How does a small protein hold on to a surface that mixes oily side chains, polar groups and the exposed backbone of a β-strand? Each calls for different chemistry, and one fold has to supply it all. That is the problem posed by this site on a LysR substrate-binding domain-containing protein from Pseudomonadota. All structures and binding effects here are computed, not measured, and may be mistaken.

Target sequence: DSGLIARSLGSLEFVTCATPAYLAAHGTPDHPVELEKGHTLVRYFFPGSGKQNTLELLQGDERVLVQSRHIVAVNDSNAYLAAGLAGLGVIHTLRFMVQPHIDAGALVPVLTRWSAPPNPLSVVYMPNRHLSARVRVFVDWLVELFAAHPHVRQ

Starting 70-residue minibinder: MEEEEIKKIFEKSDDSVVLVMENAAQFRDALEELVKELEEEQKKSPEKGPFKGVELVDDDDDDVHIFFEL

Structure prediction before any mutation:
């Protein structure tokens, strides 16, 4: 803002998924409210603040804020993925983080007609007379790459 | 990282760019993989992606900043 420019590069795609064994034992949810009972959610808690990541899913005009009492709580990103891969519950995270596991059959996408609210990845730089040609070239390159990226929504 | 800290980086180097994702500390490892993808794409077209260094930092607000030195 004070001479800085922030441009959106797009929003990284999210996916809700669980292991095949978890789904065999608990059923495959068809609607996000089903996650509130009969399922376990893996939830991330921010280490410093202790606030928990909320799960909000959208389909058309419908919005569901999933509130579940049956959770597995983690405060580390590696632990989050590991808990999901271990079959402890349903995870909701970035697609490119889990896509290799989906491809290998270790995780199965669910609630695929539902989406996360946008959370863009932004590029920040100085656009004024101090802007070097290298910065301009790099930012243009990022915009091109993210516009073409299969897991980034524009 | 606060806006003032970002401005100090830009004051010391005109050739810095920052990527920001809010409340993204939980995705740090995925964002590190994204950086690896950018490094691989740079190898394909070095003149288009002219960065010399990259550092991923979580800040006090649980945002993630990715600093590129060009």
């Amino acid at each position: 803002d004070s001479g800085l420019i922030a441009r959106s590069l797009g929003s990284l795609e999210f996916v809700t998924c669980a292991t095949p064994a978890y789904l065999a034992a608990h059923g495959t949810p068809d609607h996000p409210v089903e996650l509130e009972k009969g399922h376990t959610l893996v939830r991330y808690f921010f280490p410093g603040s202790g606030k928990q990541n909320t799960l909000e899913l959208l389909q058309g005009d419908e919005r569901v804020l999933v509130q579940s009492r049956h959770i597995v709580a983690v405060n580390d990103s590696n632990a989050y993925l590991a808990a999901g891969l271990a079959g402890l519950g349903v995870i909701h995270t970035l697609r490119f983080m889990v896509q290799p596991h989906i491809d290998a059959g270790a995780l199965v996408p669910v609630l695929t007609r539902w989406s996360a609210p946008p959370n863009p990845l932004s590029v920040v730089y100085m656009p004024n007379r101090h802007l070097s040609a290298r910065v301009r070239v790099f930012v243009d390159w990022l915009v091109e790459l993210f516009a073409a990226h299969p897991h980034v929504r524009q | 990282m606060e806006e003032e800290e970002i401005k100090k980086i830009f004051e010391k180097s005109d050739d810095s760019v920052v990527l920001v994702m809010e409340n993204a500390a939980q995705f740090r490892d995925a964002l590190e993989e994204l950086v690896k993808e950018l490094e691989e794409e740079q190898k394909k077209s070095p003149e288009k992606g002219p960065f010399k260094g990259v550092e991923l930092v979580d800040d006090d607000d649980d945002d993630v900043h990715i600093f590129f030195e060009l």

The binder's first strand pairs with target Ser122 and Val124, while its second helix runs from target Phe14 past Phe96 to Trp141. Each candidate is made from, and compared with, the baseline, the best design so far. Mutations are always in the binder, and the partners they touch belong to the target.

What happens with Val18→Ser in the first strand and Leu34→Thr in the second helix?

Prediction: The modelled interaction gets weaker. Ser18 keeps the backbone hydrogen bond to target Val124, but Thr34 only grazes Phe96, where leucine rested against both Phe96 and Phe146. A small polar residue probably covers these rings poorly.

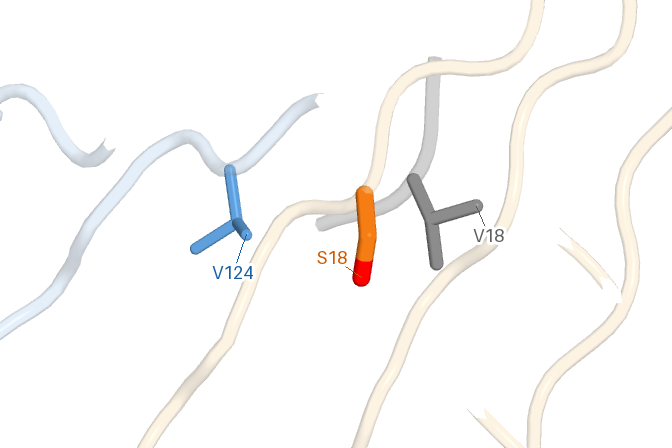
Val18→Ser beside target Val124, with the old side chain gray, the new one orange and target residues blue. Throughout, dashed lines are the polar contacts of just the one model drawn; the text goes by what most predictions agree on, which may be fewer bonds.

How do Glu3→Val, Val18→Ile, Leu31→Phe and Phe68→Glu fare together?

Prediction: The candidate ranks far worse, with no reliable bound arrangement. Phe68, in the third strand, lay against target Phe138, so a charge there is a plausible culprit, though untested alone.

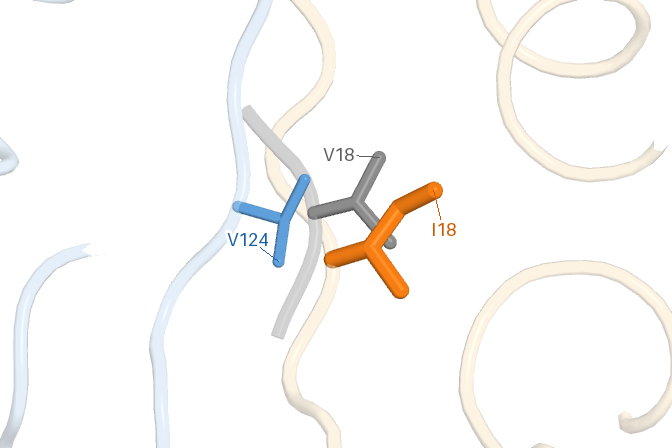
Val18→Ile beside target Val124.

What about Leu34→Trp, Leu38→His, Glu41→Met and Phe51→Trp?

Prediction: It underperforms badly in silico. Trp51 still meets target Phe138, but positions 34, 38 and 41 lose steady contact with the patch spanning Phe96, Trp141, Leu142, Leu145 and Phe146. The larger rings may unseat the helix.

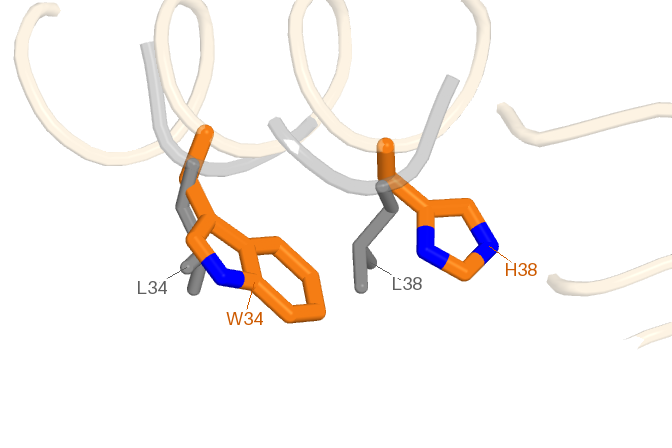
Leu34→Trp and Leu38→His, with the old binder laid onto the new pose and no target residue near enough to draw.

What follows from Leu31→Met, Leu34→Phe, Leu38→Phe and Phe68→Tyr?

Prediction: This is a much poorer predicted binder. Yet Met31 gains packing on target Leu12, Leu94 and Phe96, Phe34 adds His149, Phe38 trades Leu142 for Leu145 and Phe146, and Tyr68 retains Phe138. The contacts do not explain the drop, though crowding might.

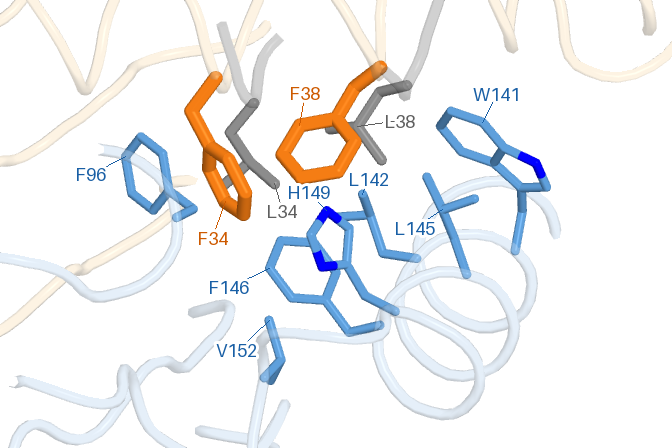
Leu34→Phe and Leu38→Phe among target Phe96, Leu142, Leu145, Phe146 and His149.

How does the design respond to Leu31→His, Glu41→Lys, Gln42→Glu and Gly49→Ala?

Prediction: Its rank is essentially unchanged, so the baseline stays. His31 gives up only marginal contacts, and Ala49 touches target Arg134. Position 41 lies on Trp141 and Leu145 with either charge, suggesting that its carbon chain does the packing, and Glu42 stays on Trp141.

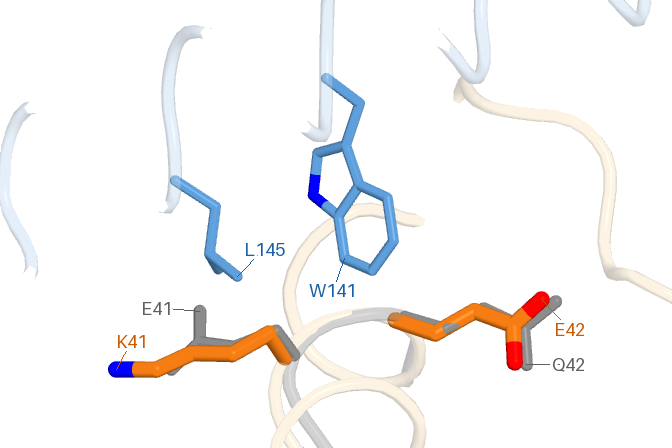
Glu41→Lys and Gln42→Glu beside target Trp141 and Leu145.

Where do Glu3→Ile, Asp29→Glu, Glu37→Asp and Glu41→Trp lead?

Prediction: The candidate ranks worse. Glu29 loses aspartate's hydrogen bonds to target Ser77 and Asn78 and approaches the like-charged Asp76. The shorter Asp37 no longer reaches His149, and Trp41 leaves Trp141. Any of these could contribute.

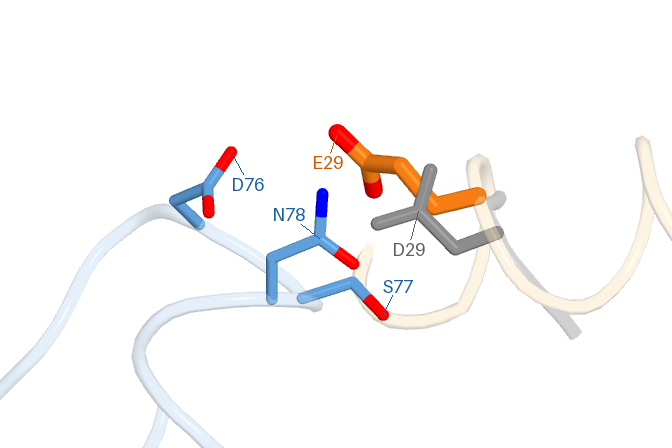
Asp29→Glu near target Asp76, Ser77 and Asn78.

What do Val20→Phe, Ala25→Gly, Leu34→Ile and Leu38→Ile do?

Prediction: The modelled interaction holds about level. Phe20 preserves the backbone bond to target Ser122, while Gly25 loosens contact with Phe46. Both isoleucines keep leucine's partners, with Ile34 adding Leu12 and Ile38 adding Trp141 and Phe146. This patch seems to accept similarly sized aliphatic residues.

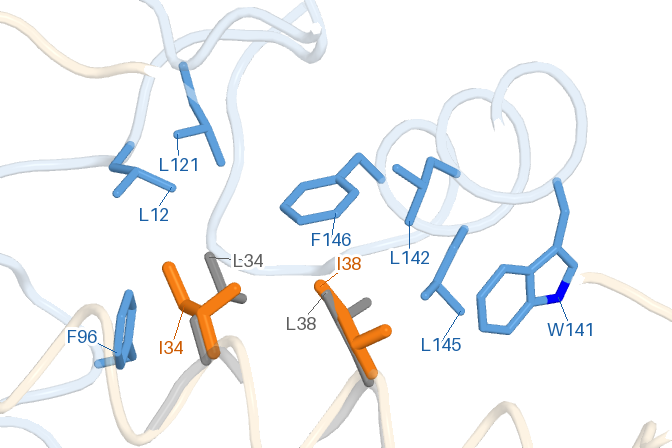
Leu34→Ile and Leu38→Ile among target Leu12, Phe96, Trp141, Leu142 and Phe146.

How about Phe27→His and Ala30→Tyr, both in the second helix?

Prediction: They perform much like the baseline in silico. His27 keeps a ring against target Phe14 and Leu94 but lets go of Thr93. Tyr30 leaves Phe96 and hydrogen-bonds to the Ser77 backbone, so gains and losses may cancel.

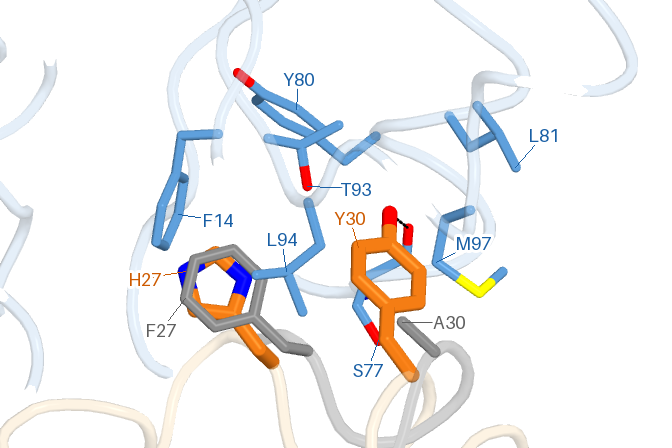
Phe27→His and Ala30→Tyr near target Phe14, Ser77, Leu94 and Met97.

What comes of Glu3→Ala, Val18→Ile, Val20→Ile and Glu22→Gln?

Prediction: The ranking scarcely moves. Positions 18, 20 and 22 keep their bonds to target Val124, Ser122 and Asn119, all made through the binder's backbone and thus available to many side chains. Ala3 removes a nearby like charge, target Asp1, without evident benefit.

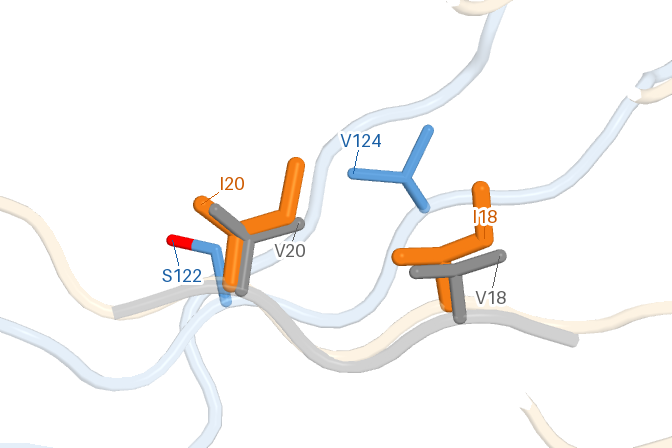
Val18→Ile and Val20→Ile along target Ser122 and Val124.

What if Asp29→Glu is paired with Ala30→Gly?

Prediction: The modelled interaction gets stronger, and both mutations enter the baseline. Glu29 keeps a hydrogen bond with target Ser77 and now lies across Ser77, Asn78 and Met97, while Gly30 gives up most of alanine's contact with Phe96 and Met97. Glu29 appeared in a weaker candidate earlier, so context seems to matter; perhaps removing the neighboring methyl group lets it settle.

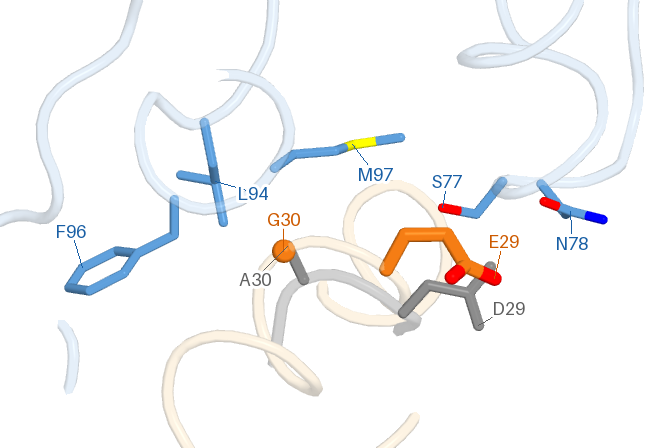
Asp29→Glu and Ala30→Gly near target Ser77, Asn78, Phe96 and Met97.

What is the effect of Lys7→Arg, Phe10→Leu, Val20→Phe and Phe27→Tyr?

Prediction: This candidate outperforms the baseline in silico and replaces it. Tyr27 retains target Phe14 and Leu94, adding Thr93 and a hydrogen bond to Asn53, a plausible benefit of a hydroxyl-tipped ring. In the first helix, Arg7 bonds to the Ser2 backbone and Leu10 keeps phenylalanine's partners. Phe20 still pairs with Ser122. No single mutation can claim the gain.

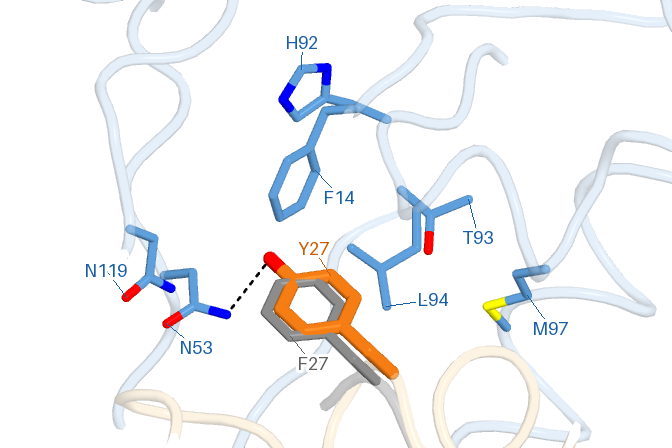
Phe27→Tyr among target Phe14, Asn53, Thr93 and Leu94.

How do Phe20→Thr, Glu29→Ala, Glu47→Ala and Phe68→Ala play out?

Prediction: The result ranks far worse and has no dependable docked position. Alanine can neither make Glu29's side-chain hydrogen bonds around target Ser77 and Asn78 nor offer much surface to Phe138 at position 68. These losses may add up.

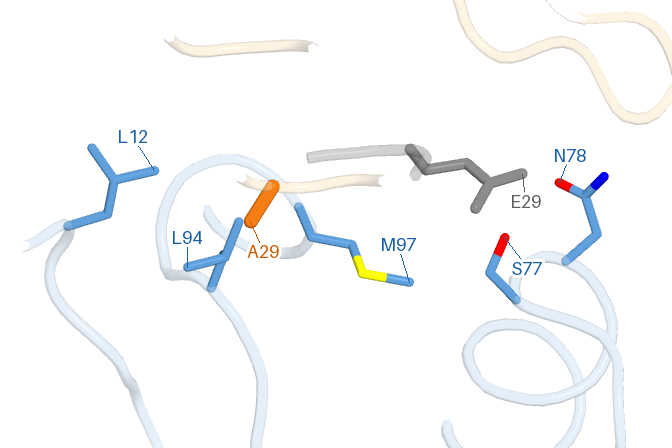
Glu29→Ala, laid onto the earlier design's pose, near target Ser77, Asn78 and Met97.

What happens with Val18→Tyr, Tyr27→Thr and Gln42→Phe?

Prediction: The modelled interaction gets much weaker. Thr27 still touches target Phe14 and Leu94 but loses Thr93 and the Asn53 bond. Tyr18 adds packing on Val124, and Phe42 on Phe138. Since histidine was tolerated at 27, the missing ring may matter, although either new aromatic could also be responsible.

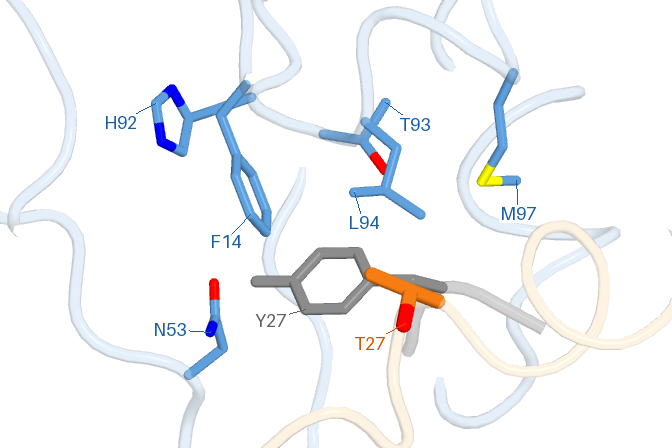
Tyr27→Thr near target Phe14, Asn53, Thr93 and Leu94.

And with Leu34→Ile, Pro50→Lys and Phe68→Ile?

Prediction: This is a better predicted binder, and all three mutations carry forward. Ile34 keeps target Phe96 but drops Phe146, Ile68 stays on Phe138, and Lys50, in a loop, only brushes it. Elsewhere, binder Glu29 gains a bond to the Asn78 backbone and binder Glu33 meets Pro100. The mutated residues gain no partners, so the benefit may come from a subtle reseating.

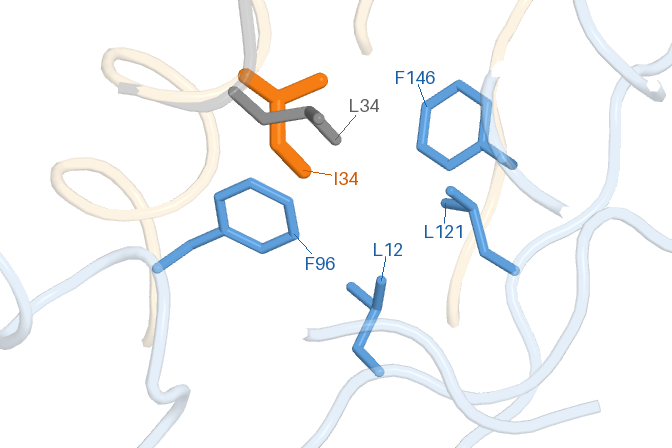
Leu34→Ile near target Leu12, Phe96 and Phe146.

What do Ile6→Tyr, Gln26→Trp, Ser45→Leu and Lys48→Leu bring?

Prediction: The candidate ranks much worse. Trp26 spreads over target Phe14, Tyr44, Phe46 and Tyr80 but forfeits glutamine's hydrogen bond to Asn53. Tyr6 loses Leu4, and Leu48 leaves Trp141, though Leu45 stays on it. Added hydrophobic surface apparently does not compensate.

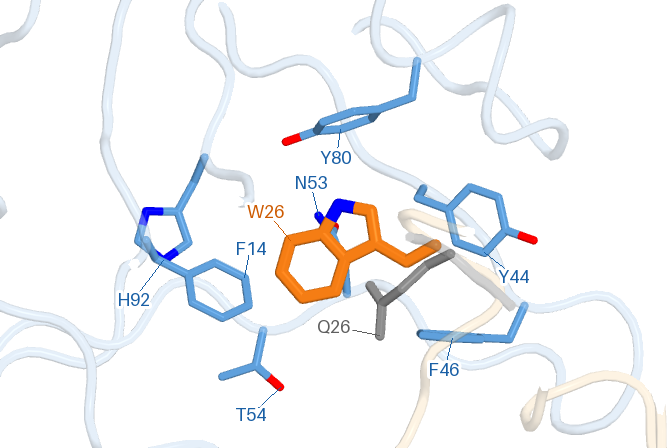
Gln26→Trp among target Phe14, Tyr44, Phe46, Asn53 and Tyr80.

How does the pair Val18→Met and Lys48→Met compare?

Prediction: It underperforms in silico. Met18 retains the backbone bond to target Val124, and Met48 covers Val137 and Trp141 as lysine did, so these contacts leave the decline unexplained. Valine's stronger preference for β-strands could play a part.

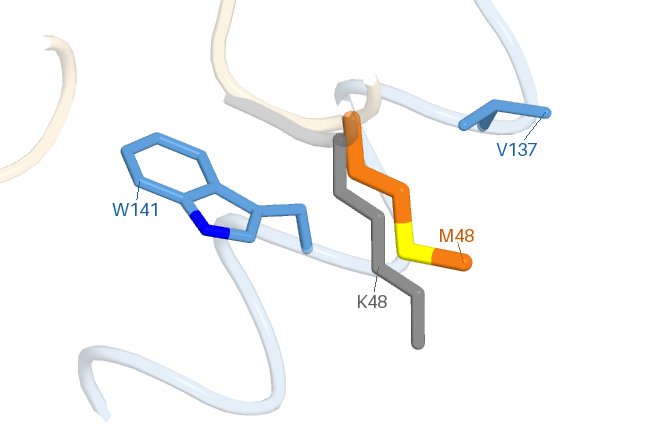
Lys48→Met beside target Val137 and Trp141.

What results from Leu19→Glu, Gly30→Tyr and Ser45→Gln?

Prediction: It is a far poorer predicted binder, without a trustworthy pose. Leu19, in the pairing strand, rested on target Val123, and glutamate would bring a charge into oily surroundings. Tyr30 was tolerated earlier, though beside Asp29.

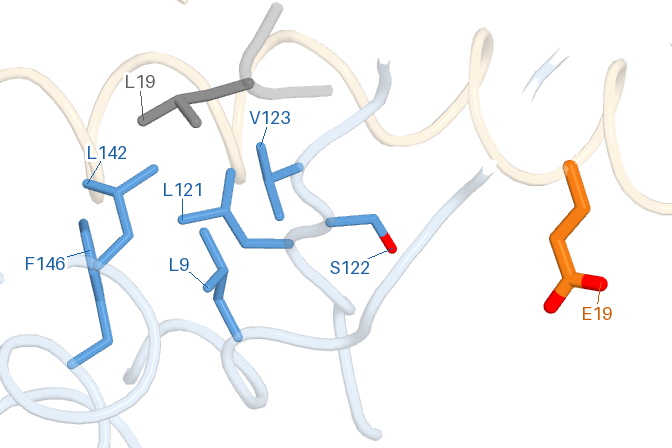
Leu19→Glu, laid onto the earlier design's pose, near target Leu9, Leu121 and Val123.

What if Leu19→Glu comes with Glu33→Met instead?

Prediction: The candidate ranks far worse, and its placement is again uncertain. Glu33 had lain against target Phe96 and Pro100, so its replacement may count. Still, Leu19→Glu is common to both collapses, which points toward the cost of burying a charge.

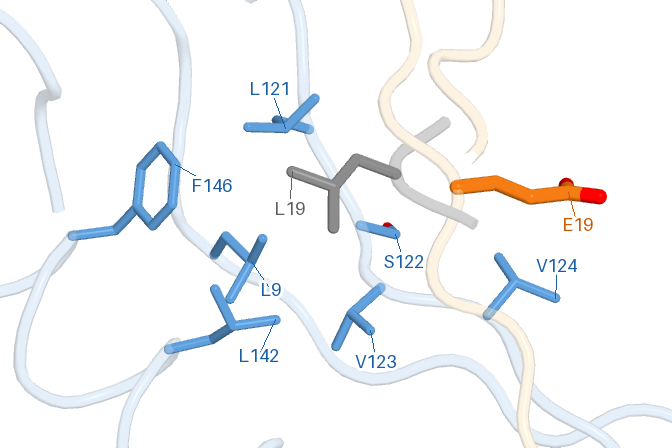
Leu19→Glu, laid onto the earlier design's pose, near target Val123, Leu142 and Phe146.

How do Asp15→Phe, Glu33→Asp, Glu41→Arg and Gly49→Asp fare?

Prediction: The modelled interaction weakens. Phe15 gives up the loop's salt bridge to target Arg134, which Asp49 only grazes, and the shorter Asp33 loses Pro100 and most of Phe96. Arg41 keeps Trp141 and Leu145, making it a less likely cause.

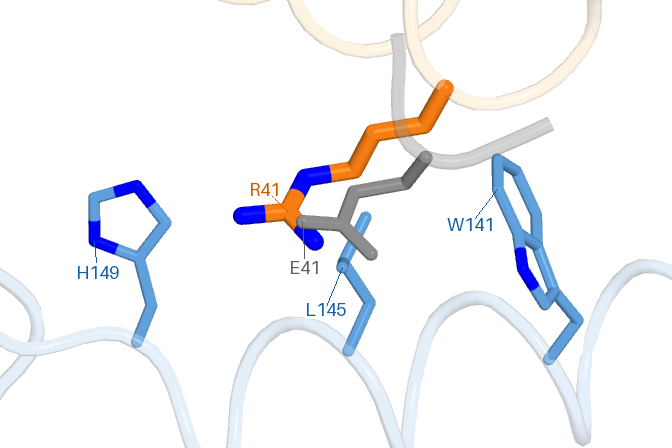
Glu41→Arg near target Trp141, Leu145 and His149.

The best design overall carries Asp29→Glu and Ala30→Gly, then Lys7→Arg, Phe10→Leu, Val20→Phe and Phe27→Tyr, then Leu34→Ile, Pro50→Lys and Phe68→Ile. It ranks far better than the start, with a confidently modelled interface, although Tyr27's bond to target Asn53 does not persist.

Final sequence: MEEEEIRKILEKSDDSVVLFMENAAQYREGLEEIVKELEEEQKKSPEKGKFKGVELVDDDDDDVHIFIEL

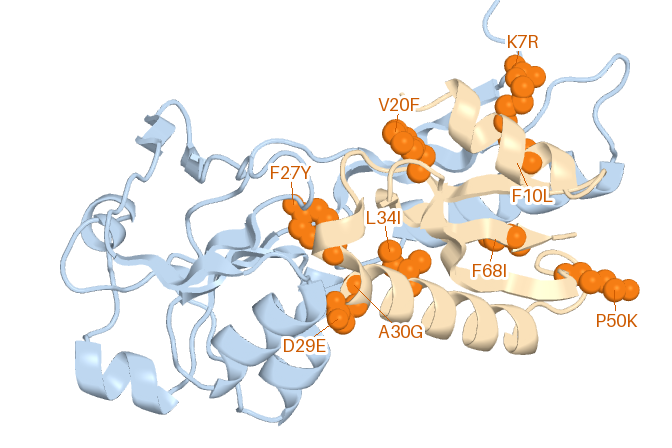
The whole final complex, with the target pale blue, the binder pale orange and side chains that differ from the start as orange spheres.

What, then, does this target want? The predictions favor a binder strand whose backbone at 18 and 20 pairs with target Val124 and Ser122, with hydrophobic Leu19 against Val123. Along the second helix, they favor Gln26 bonding to target Asn53, a ring at 27 against Phe14 and Leu94, and Glu29 with Gly30 beside Ser77, Asn78 and Met97. Medium aliphatic residues suit 34 and 38, facing target Phe96 and the patch around Trp141, while a long chain of either charge serves at 41. Binder Phe51, Ile68 and Leu70 cover target Phe138, and binder Asp15 pairs with Arg134.

The predictions disfavor charge at 19, bulky rings at 26, 34 and 38, small or charged residues at 68, and shortening the glutamates at 33 and 37. Because every candidate combines mutations, these preferences remain inferences, but they suggest that matching size and polarity matters more than simply adding contacts.